Biochemist: The target is the type VI secretion system IcmF C-terminal domain-containing protein from Arenimonas sp. SCN 70-307: MLAEAKRIASAFPGTEQASKAARVIPAIQAKVDAFAEIQAQEASARKWTYASSKDELTGKQGYTAWLQSENQIELKFPYQGPQRAQLTIRESPQYGFDVMFSIQRGQLLCSSYDGCSVQVRIDEAPPRRWRAMPPSDHSNETLFLGNERELYRSIRGAKEVRIQAEIYQAGAPTFIFDVSGFEESKFKPKS

The starting nanobody, numbered sequentially along its chain, is: QVQLQESGGGLVQAGGSLRLSCAASGNTFFIYAMGWYRQAPGKEREFVASIIIFVWTDYADSVKGRFTISRDNAKNTVYLQMNSLKPEDTAVYYCAVKQYLGRSRGRYEVYWGQGTQVTVSS

The two are predicted to dock like this:
């Protein structure tokens, strides 16, 4: 589209076709640039992102690292549209260490009273069951995974993590995370 | 305790733009969701936009394509860029923040701002 408009504008100078092509080039270029930016943002979201914060009263640091799954899923009404899952790791000086698995839209099946389990595969090791609990506000999009420090230690040395979780009216899809390249200096700086 | 400081409201002509800001301070170690709600005179408070787990945005149908929510994670600040404003967008806009405390069962707290008035004249 853009390249074709540029070829017409340069190949037939002084024609109405060339003038029309030249007039649309800025708008087409803007759409191409916007699409490329969206693609770059989506690719960046599938790599580790890091944030930290400092408690102004105590001076203690908290850290968060997260990434989205490589694959997308689509759910039935009312949760249509492509979506990814997210894996989030948080260290809070006040509230401890957490590993969270989230979807954007839908209902993760997990008892508020008994919890649930998810299947987790680290690299080529056999999948294991991991206990999980939903948030206490009855939200259905996030699970807090148990044995969170053991899970974190397995993740930080791995290349790939697969998580299978039950979703209302969608069976138990598997989400694949490229966990390679974890930067311990950005999550738990040594000094 | 989390404190919310809203800014950016005001009077604008139809078709104009405004940018709202809401800065969260205090014990903000993990803010799960930040968002905007609005309440017009005589109406119930309604959802406008949210950003969840740093990245996932959602919008009310009435504002899709015109409003953009974004977040500065380093400052724990959420923004609402409001373009192509209409008189029907006139309302008090409230910032809301949801923070999970994390321990067993994922306890949470929700905080609300005091609101900022947005008035769109025809």
């Amino acid at each position: 589209m853009l390249a074709e408009a540029k070829r017409i504008a340069s190949a037939f100078p002084g024609t109405e076709q060339a003038s029309k092509a030249a007039r649309v080039i800025p708008a087409i270029q803007a759409k191409v640039d916007a699409f490329a930016e969206i693609q770059a943002q989506e690719a960046s979201a599938r790599k580790w992102t890091y944030a930290s914060s400092k408690d102004e009263l105590t001076g203690k640091q908290g850290y968060t690292a997260w990434l989205q799954s490589e694959n997308q899923i689509e759910l039935k009404f009312p949760y249509q549209g492509p979506q990814r899952a997210q894996l989030t790791i948080r260290e809070s000086p006040q509230y401890g260490f957490d590993v969270m698995f989230s979807i954007q839209r839908g209902q993760l099946l997990c008892s508020s009273y008994d919890g649930c389990s998810v299947q987790v595969r680290i690299d080529e090791a056999p999948p294991r069951r991991w206990r999980a609990m939903p948030p206490s506000d009855h939200s259905n999009e996030t699970l807090f995974l148990g044995n969170e420090r053991e899970l974190y230690r397995s993740i930080r040395g791995a290349k790939e993590v697969r998580i299978q979780a039950e979703i209302y009216q969608a069976g138990a899809p598997t989400f694949i995370f490229d966990v390679s390249g974890f930067e311990e200096s950005k999550f738990k700086p040594k000094s | 305790q989390v404190q919310l400081q809203e800014s950016g409201g005001g009077l604008v002509q139809a078709g104009g733009s405004l940018r709202l800001s809401c800065a969260a301070s205090g014990n903000t170690f993990f803010i799960y969701a930040m968002g905007w709600y609005r309440q017009a005179p005589g109406k119930e408070r309604e959802f406008v936009a949210s950003i969840i787990i740093f990245v996932w945005t959602d919008y009310a149908d009435s504002v899709k394509g015109r409003f953009t929510i974004s977040r500065d994670n380093a400052k724990n600040t959420v923004y609402l860029q409001m373009n192509s404003l209409k008189p029907e967008d006139t309302a008090v806009y409230y910032c809301a923040v949801k923070q999970y405390l994390g321990r067993s069962r994922g306890r949470y707290e929700v905080y609300w701002g005091q609101g900022t008035q947005v008035t769109v004249s025809s």

Structural biologist: None of these binders has been made or assayed, so every structure and binding effect is a prediction.

Biochemist: How does the first step, I53H + G106L, compare with the starting design, our reference?

Structural biologist: It comes out far behind in the prediction, with no reliable binding pose. In the reference, Ile53 in CDR2 touches target Gln86 and hydrogen-bonds to it through the backbone, while CDR3's Gly106 pairs backbones with target Ser136. Leucine may not suit that close approach, but either substitution could be responsible.

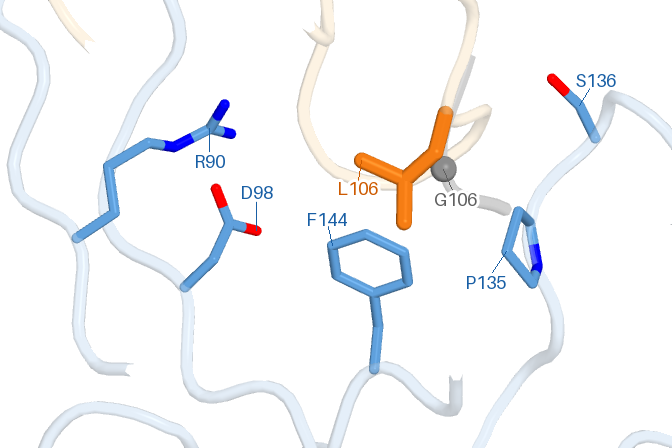
G106L near target Pro135 and Ser136, with the old side chain gray, the new one orange and target residues blue. Dashes in these pictures mark polar contacts in a single prediction; the text counts only contacts that most of the models share.

Biochemist: What about Y32L + K98R + Y108L?

Structural biologist: The prediction puts it far behind. CDR1's Tyr32 loses its hydrogen bond to target Thr142. In CDR3, Arg98 keeps neither lysine's salt bridge to target Asp137 nor its bond to Ser139, so positive charge alone seems insufficient here. Leu108 still touches target Asp137 but leaves Ser136.

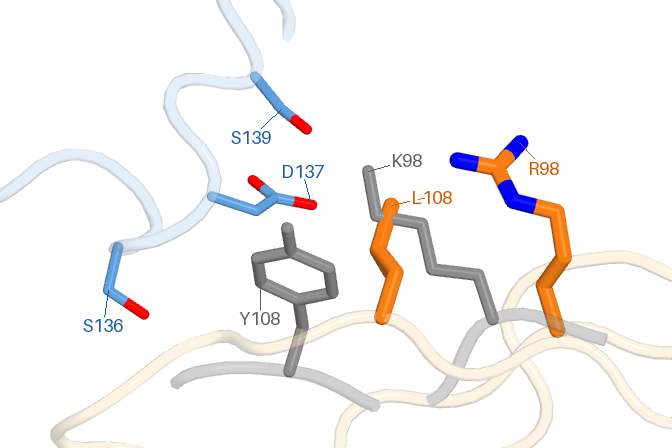
Y108L and K98R with target Ser136, Asp137 and Ser139.

Biochemist: And L101W + R103H + R107H, all in CDR3?

Structural biologist: That comes out behind in the prediction. Trp101 rests against target Tyr95 as leucine does, but His103 gives up arginine's contact with that ring. Position 107 remains marginal, and the binder's Arg105 loses its backbone bond to target Ser136.

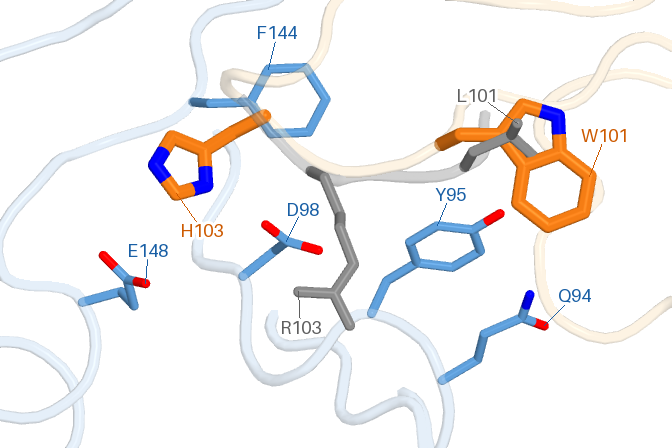
R103H and L101W near target Tyr95 and Asp98, with the old binder overlaid on the new pose.

Biochemist: How does F30S + Y100L fare?

Structural biologist: It falls behind in the prediction, and the pose shifts. CDR1's Phe30 lies against target Thr64, Arg90 and Met100, whereas serine touches Tyr95. In CDR3, Leu100 retains the backbone bond to target Arg90 and contact with Phe144, but loses tyrosine's Pro135 contact and Ser139 hydrogen bond. The missing ring and hydroxyl may matter.

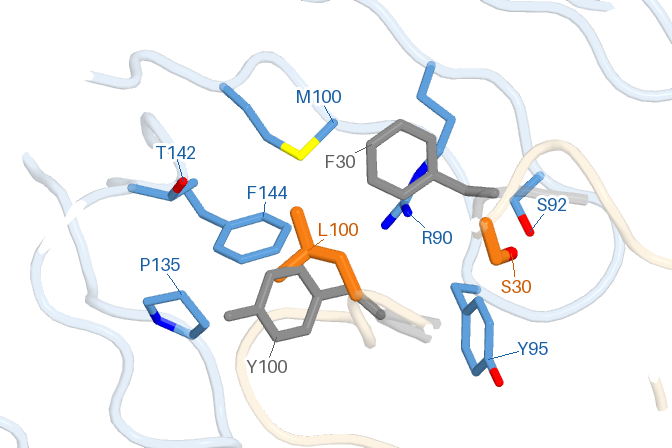
Y100L and F30S with target Arg90, Tyr95, Pro135 and Phe144.

Biochemist: What does F30L + V55I do?

Structural biologist: It comes out ahead in the prediction and becomes the reference. Leu30 sits against target Arg90 and Tyr95 and adds a backbone bond to Arg90. In CDR2, the longer Ile55 settles against target Gln68, which valine only grazes. Either gain could offset the lost bond between binder Asn27 and target Gln94.

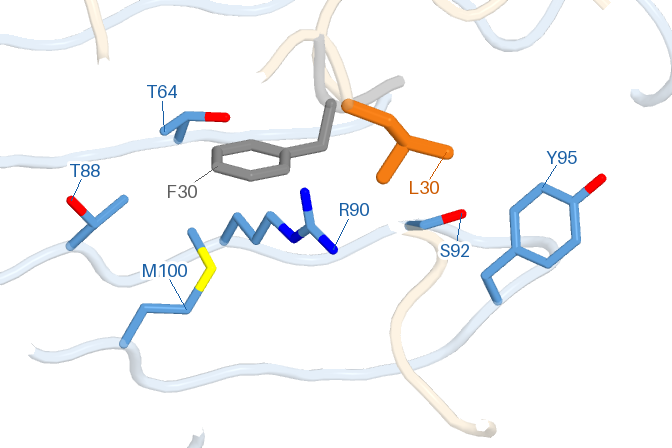
F30L with target Thr64, Arg90, Tyr95 and Met100.

Biochemist: From there, Y32F + L101A?

Structural biologist: Far behind in the prediction, without a trustworthy pose. Phenylalanine lacks the hydroxyl that Tyr32 can offer target Thr142, and alanine has little of Leu101's surface for covering target Tyr95. Both losses are plausible causes.

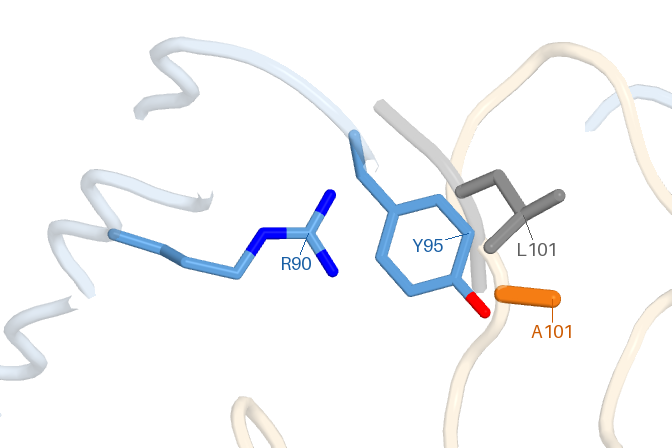
L101A with target Arg90 and Tyr95.

Biochemist: Next is L30T + F54L.

Structural biologist: This pair also lands far behind in the prediction, its pose uncertain. Threonine replaces the leucine lying against target Arg90 and Tyr95. In CDR2, Phe54 rests on target Thr64 and Trp66, a surface that probably suits a flat aromatic ring better than a branched chain.

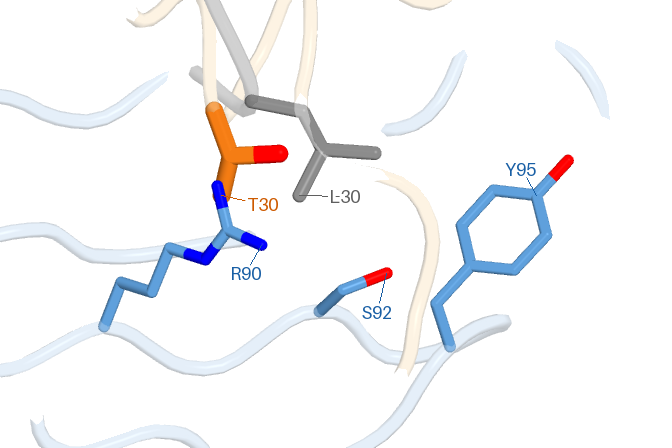
L30T near target Arg90, Ser92 and Tyr95, with the variant overlaid on the earlier pose.

Biochemist: And F54T + I55V?

Structural biologist: Again the prediction leaves it far behind, with no dependable pose. Valine undoes the reach toward target Gln68, but the starting design docks with valine there. I therefore suspect the loss of Phe54's ring from target Trp66.

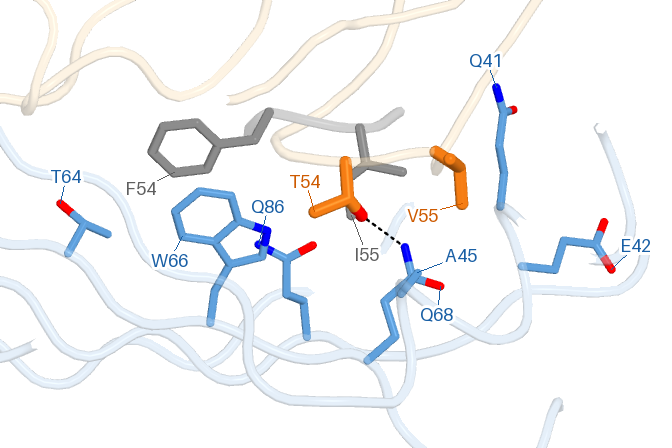
I55V and F54T with target Thr64, Trp66 and Gln68.

Biochemist: How about I53L + F54M + R107P?

Structural biologist: It comes out behind in the prediction. Met54 still reaches target Trp66 but not Thr64, perhaps only partly replacing the ring. Leu53 keeps the backbone bond to target Gln86 without isoleucine's packing, and Pro107 makes no lasting contact where arginine only brushes target Ser136.

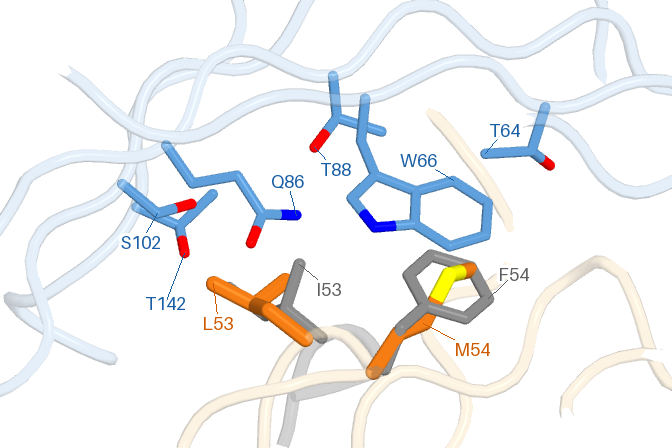
I53L and F54M with target Thr64, Trp66 and Gln86.

Biochemist: What happens with F29S + L30S + R103G?

Structural biologist: The prediction places it ahead, making it the reference. CDR1's Phe29 spreads over target Ser53, Asp55, Gly62, Ser92 and Pro93, while serine touches and hydrogen-bonds to Ser92. Ser30 keeps the backbone bond to target Arg90, and Gly103 drops the contact with target Tyr95.

Biochemist: Why would less packing help?

Structural biologist: Smaller residues may let the loops settle: binder Asn27 regains target Gln94, and binder Tyr32 and Ser104 reach target Met100 and Met133, respectively. No single substitution can take credit, though Ser30's presence here points toward Y100L in the earlier F30S + Y100L setback.

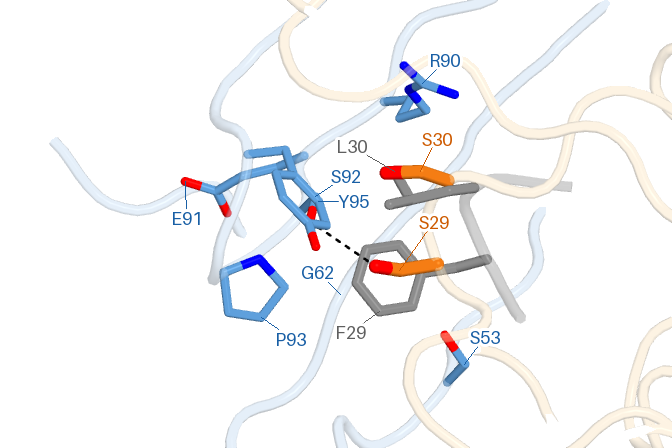
F29S and L30S with target Gly62, Arg90, Ser92 and Tyr95.

Biochemist: What about W56S + Y100E + S104F?

Structural biologist: It drops far behind in the prediction, and no convincing pose emerges. CDR2's Trp56 covers target Ala85, Gln86, Ser102, Ile103 and Gln104, which serine could hardly span. Glu100 would bring negative charge near target Asp137, a hydrogen-bond partner of Tyr100. In CDR3, Phe104 might also crowd target Met133 and Phe144.

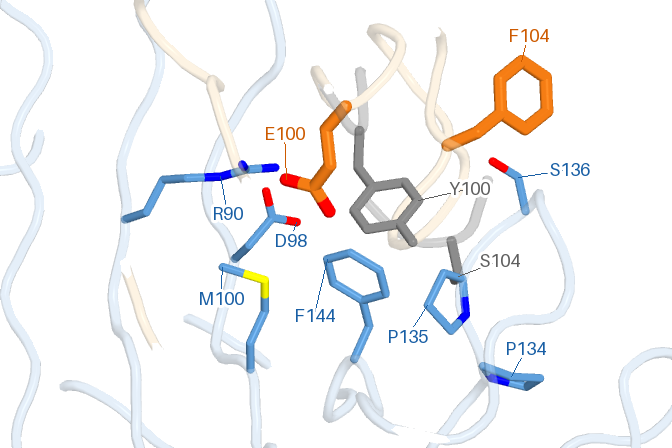
Y100E and S104F near target Pro135 and Phe144, with the variant overlaid on the earlier pose.

Biochemist: And I53L + Q99A?

Structural biologist: This one comes out ahead in the prediction and is carried forward. Leu53 holds the backbone bond to target Gln86, and position 99 in CDR3 has no persistent contact either way. Binder Asn27 switches from target Gln94 to Ser92, and binder Ser29 trades its Ser92 bond for contact with target Gly62. These contacts don't readily explain the gain, but they suggest nothing wrong with I53L, which shifts suspicion to its earlier partners.

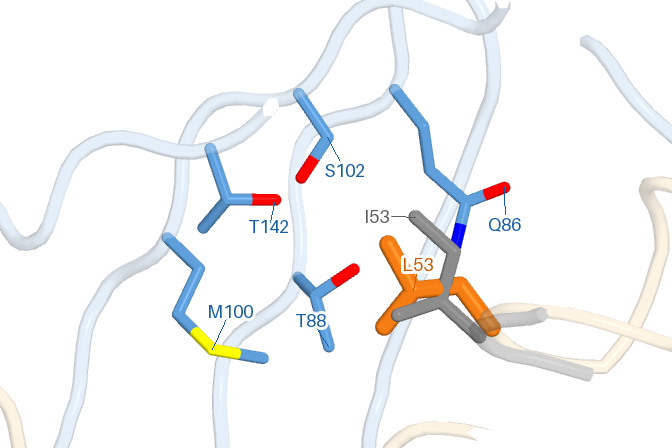
I53L with target Gln86, Thr88 and Ser102.

Biochemist: How does S29Y + L101W compare?

Structural biologist: In the prediction it finishes far behind. Tyr29 touches target Gly62, Ser92 and Tyr95 but loses serine's hydrogen bond to the target's Glu91 backbone, and binder Asn27 lets go of Ser92. Trp101 again gains no partner beyond target Tyr95. Bulk may be displacing useful polar contacts.

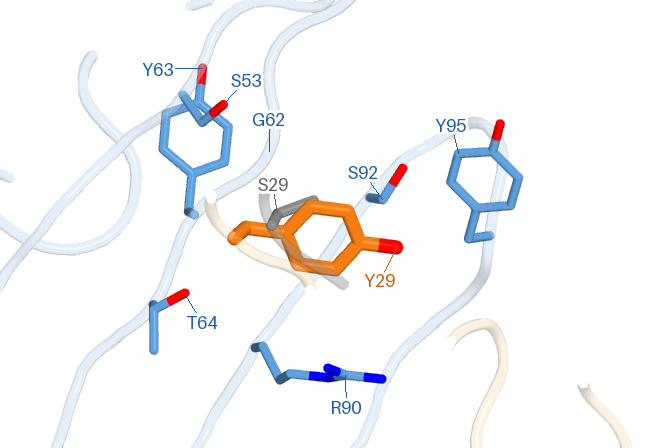
S29Y with target Gly62, Ser92 and Tyr95.

Biochemist: What of G103Y + R107N?

Structural biologist: It trails far behind in the prediction. Both positions only skim the target before and after, so their own contacts explain little. Binder Ser104 leaves target Met133, and a backbone bond to target Ser136 passes from binder Tyr108 to Gly106, suggesting that CDR3 rearranges.

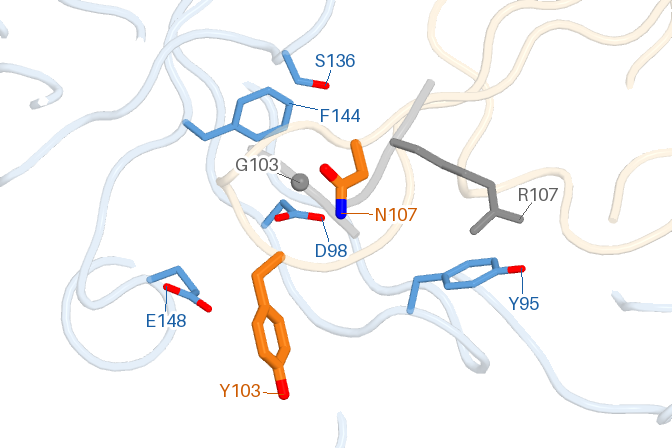
G103Y and R107N with target Tyr95, Asp98, Ser136 and Phe144.

Biochemist: And Y32K + L53G?

Structural biologist: That ends up far behind in the prediction, with no credible pose. Lysine replaces the tyrosine that touches and hydrogen-bonds to target Thr142. Glycine could still make Leu53's backbone bond to target Gln86, but its flexibility may loosen CDR2.

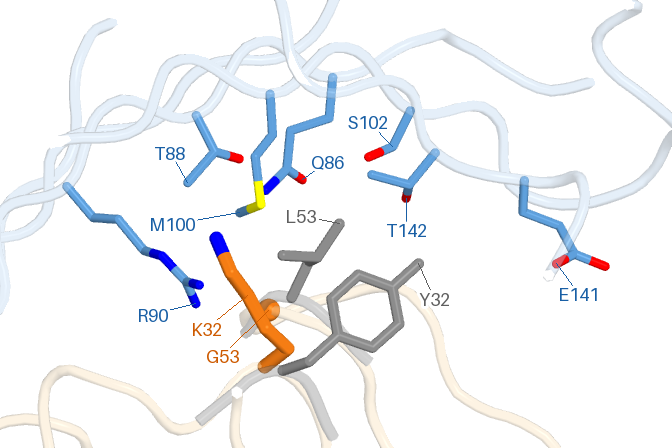
Y32K and L53G near target Gln86 and Thr142, with the variant overlaid on the earlier pose.

Biochemist: What does I55K + Y100W give?

Structural biologist: A design far behind in the prediction, again lacking a reliable pose. Lysine puts a flexible, charged chain where Ile55 meets target Gln68. Tryptophan stays aromatic but is larger and lacks Tyr100's hydroxyl, so it probably cannot reproduce the bonds to target Asp137 and Ser139.

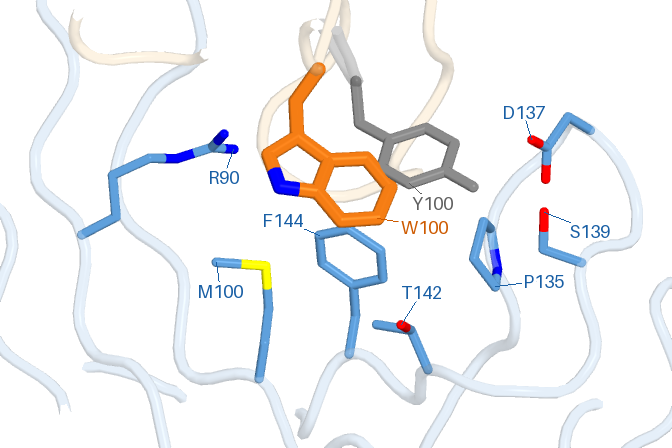
Y100W with target Pro135, Asp137, Ser139 and Phe144.

Biochemist: Which design is best overall?

Structural biologist: The one carrying F29S + F30S + I53L + V55I + Q99A + R103G, which comes out far ahead of the start in the prediction, with a confidently modelled interface: QVQLQESGGGLVQAGGSLRLSCAASGNTSSIYAMGWYRQAPGKEREFVASIILFIWTDYADSVKGRFTISRDNAKNTVYLQMNSLKPEDTAVYYCAVKAYLGGSRGRYEVYWGQGTQVTVSS

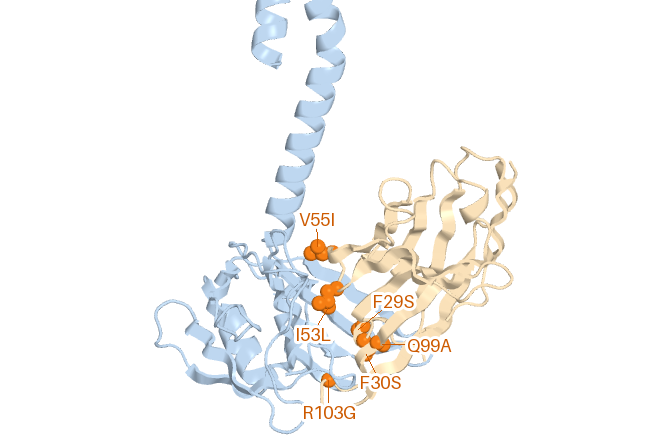
The final complex, with the target pale blue, the binder pale orange and side chains that differ from the start as orange spheres.

Biochemist: So what does this target want from a binder?

Structural biologist: The predictions favor aromatic anchors in all three loops: Tyr32 at target Thr142, Phe54 on target Thr64 and Trp66, Trp56 across the target's Gln86 and Ser102 region, and Tyr100 against target Pro135 and Phe144, hydrogen-bonding to Asp137 and Ser139. Every step replacing one falls behind, although always alongside other substitutions.

Around those anchors, they favor Lys98 for the salt bridge to target Asp137, and medium aliphatic side chains at binder positions 53, 55 and 101, facing target Gln86, Gln68 and Tyr95. Serines suit binder positions 29 and 30, hydrogen-bonding along target Arg90 to Ser92, and small residues suit CDR3 positions 103, 104 and 106.

The predictions argue against adding bulk at those small positions or at 101, and against assuming that a similar residue, such as phenylalanine for tyrosine or arginine for lysine, will preserve a polar contact.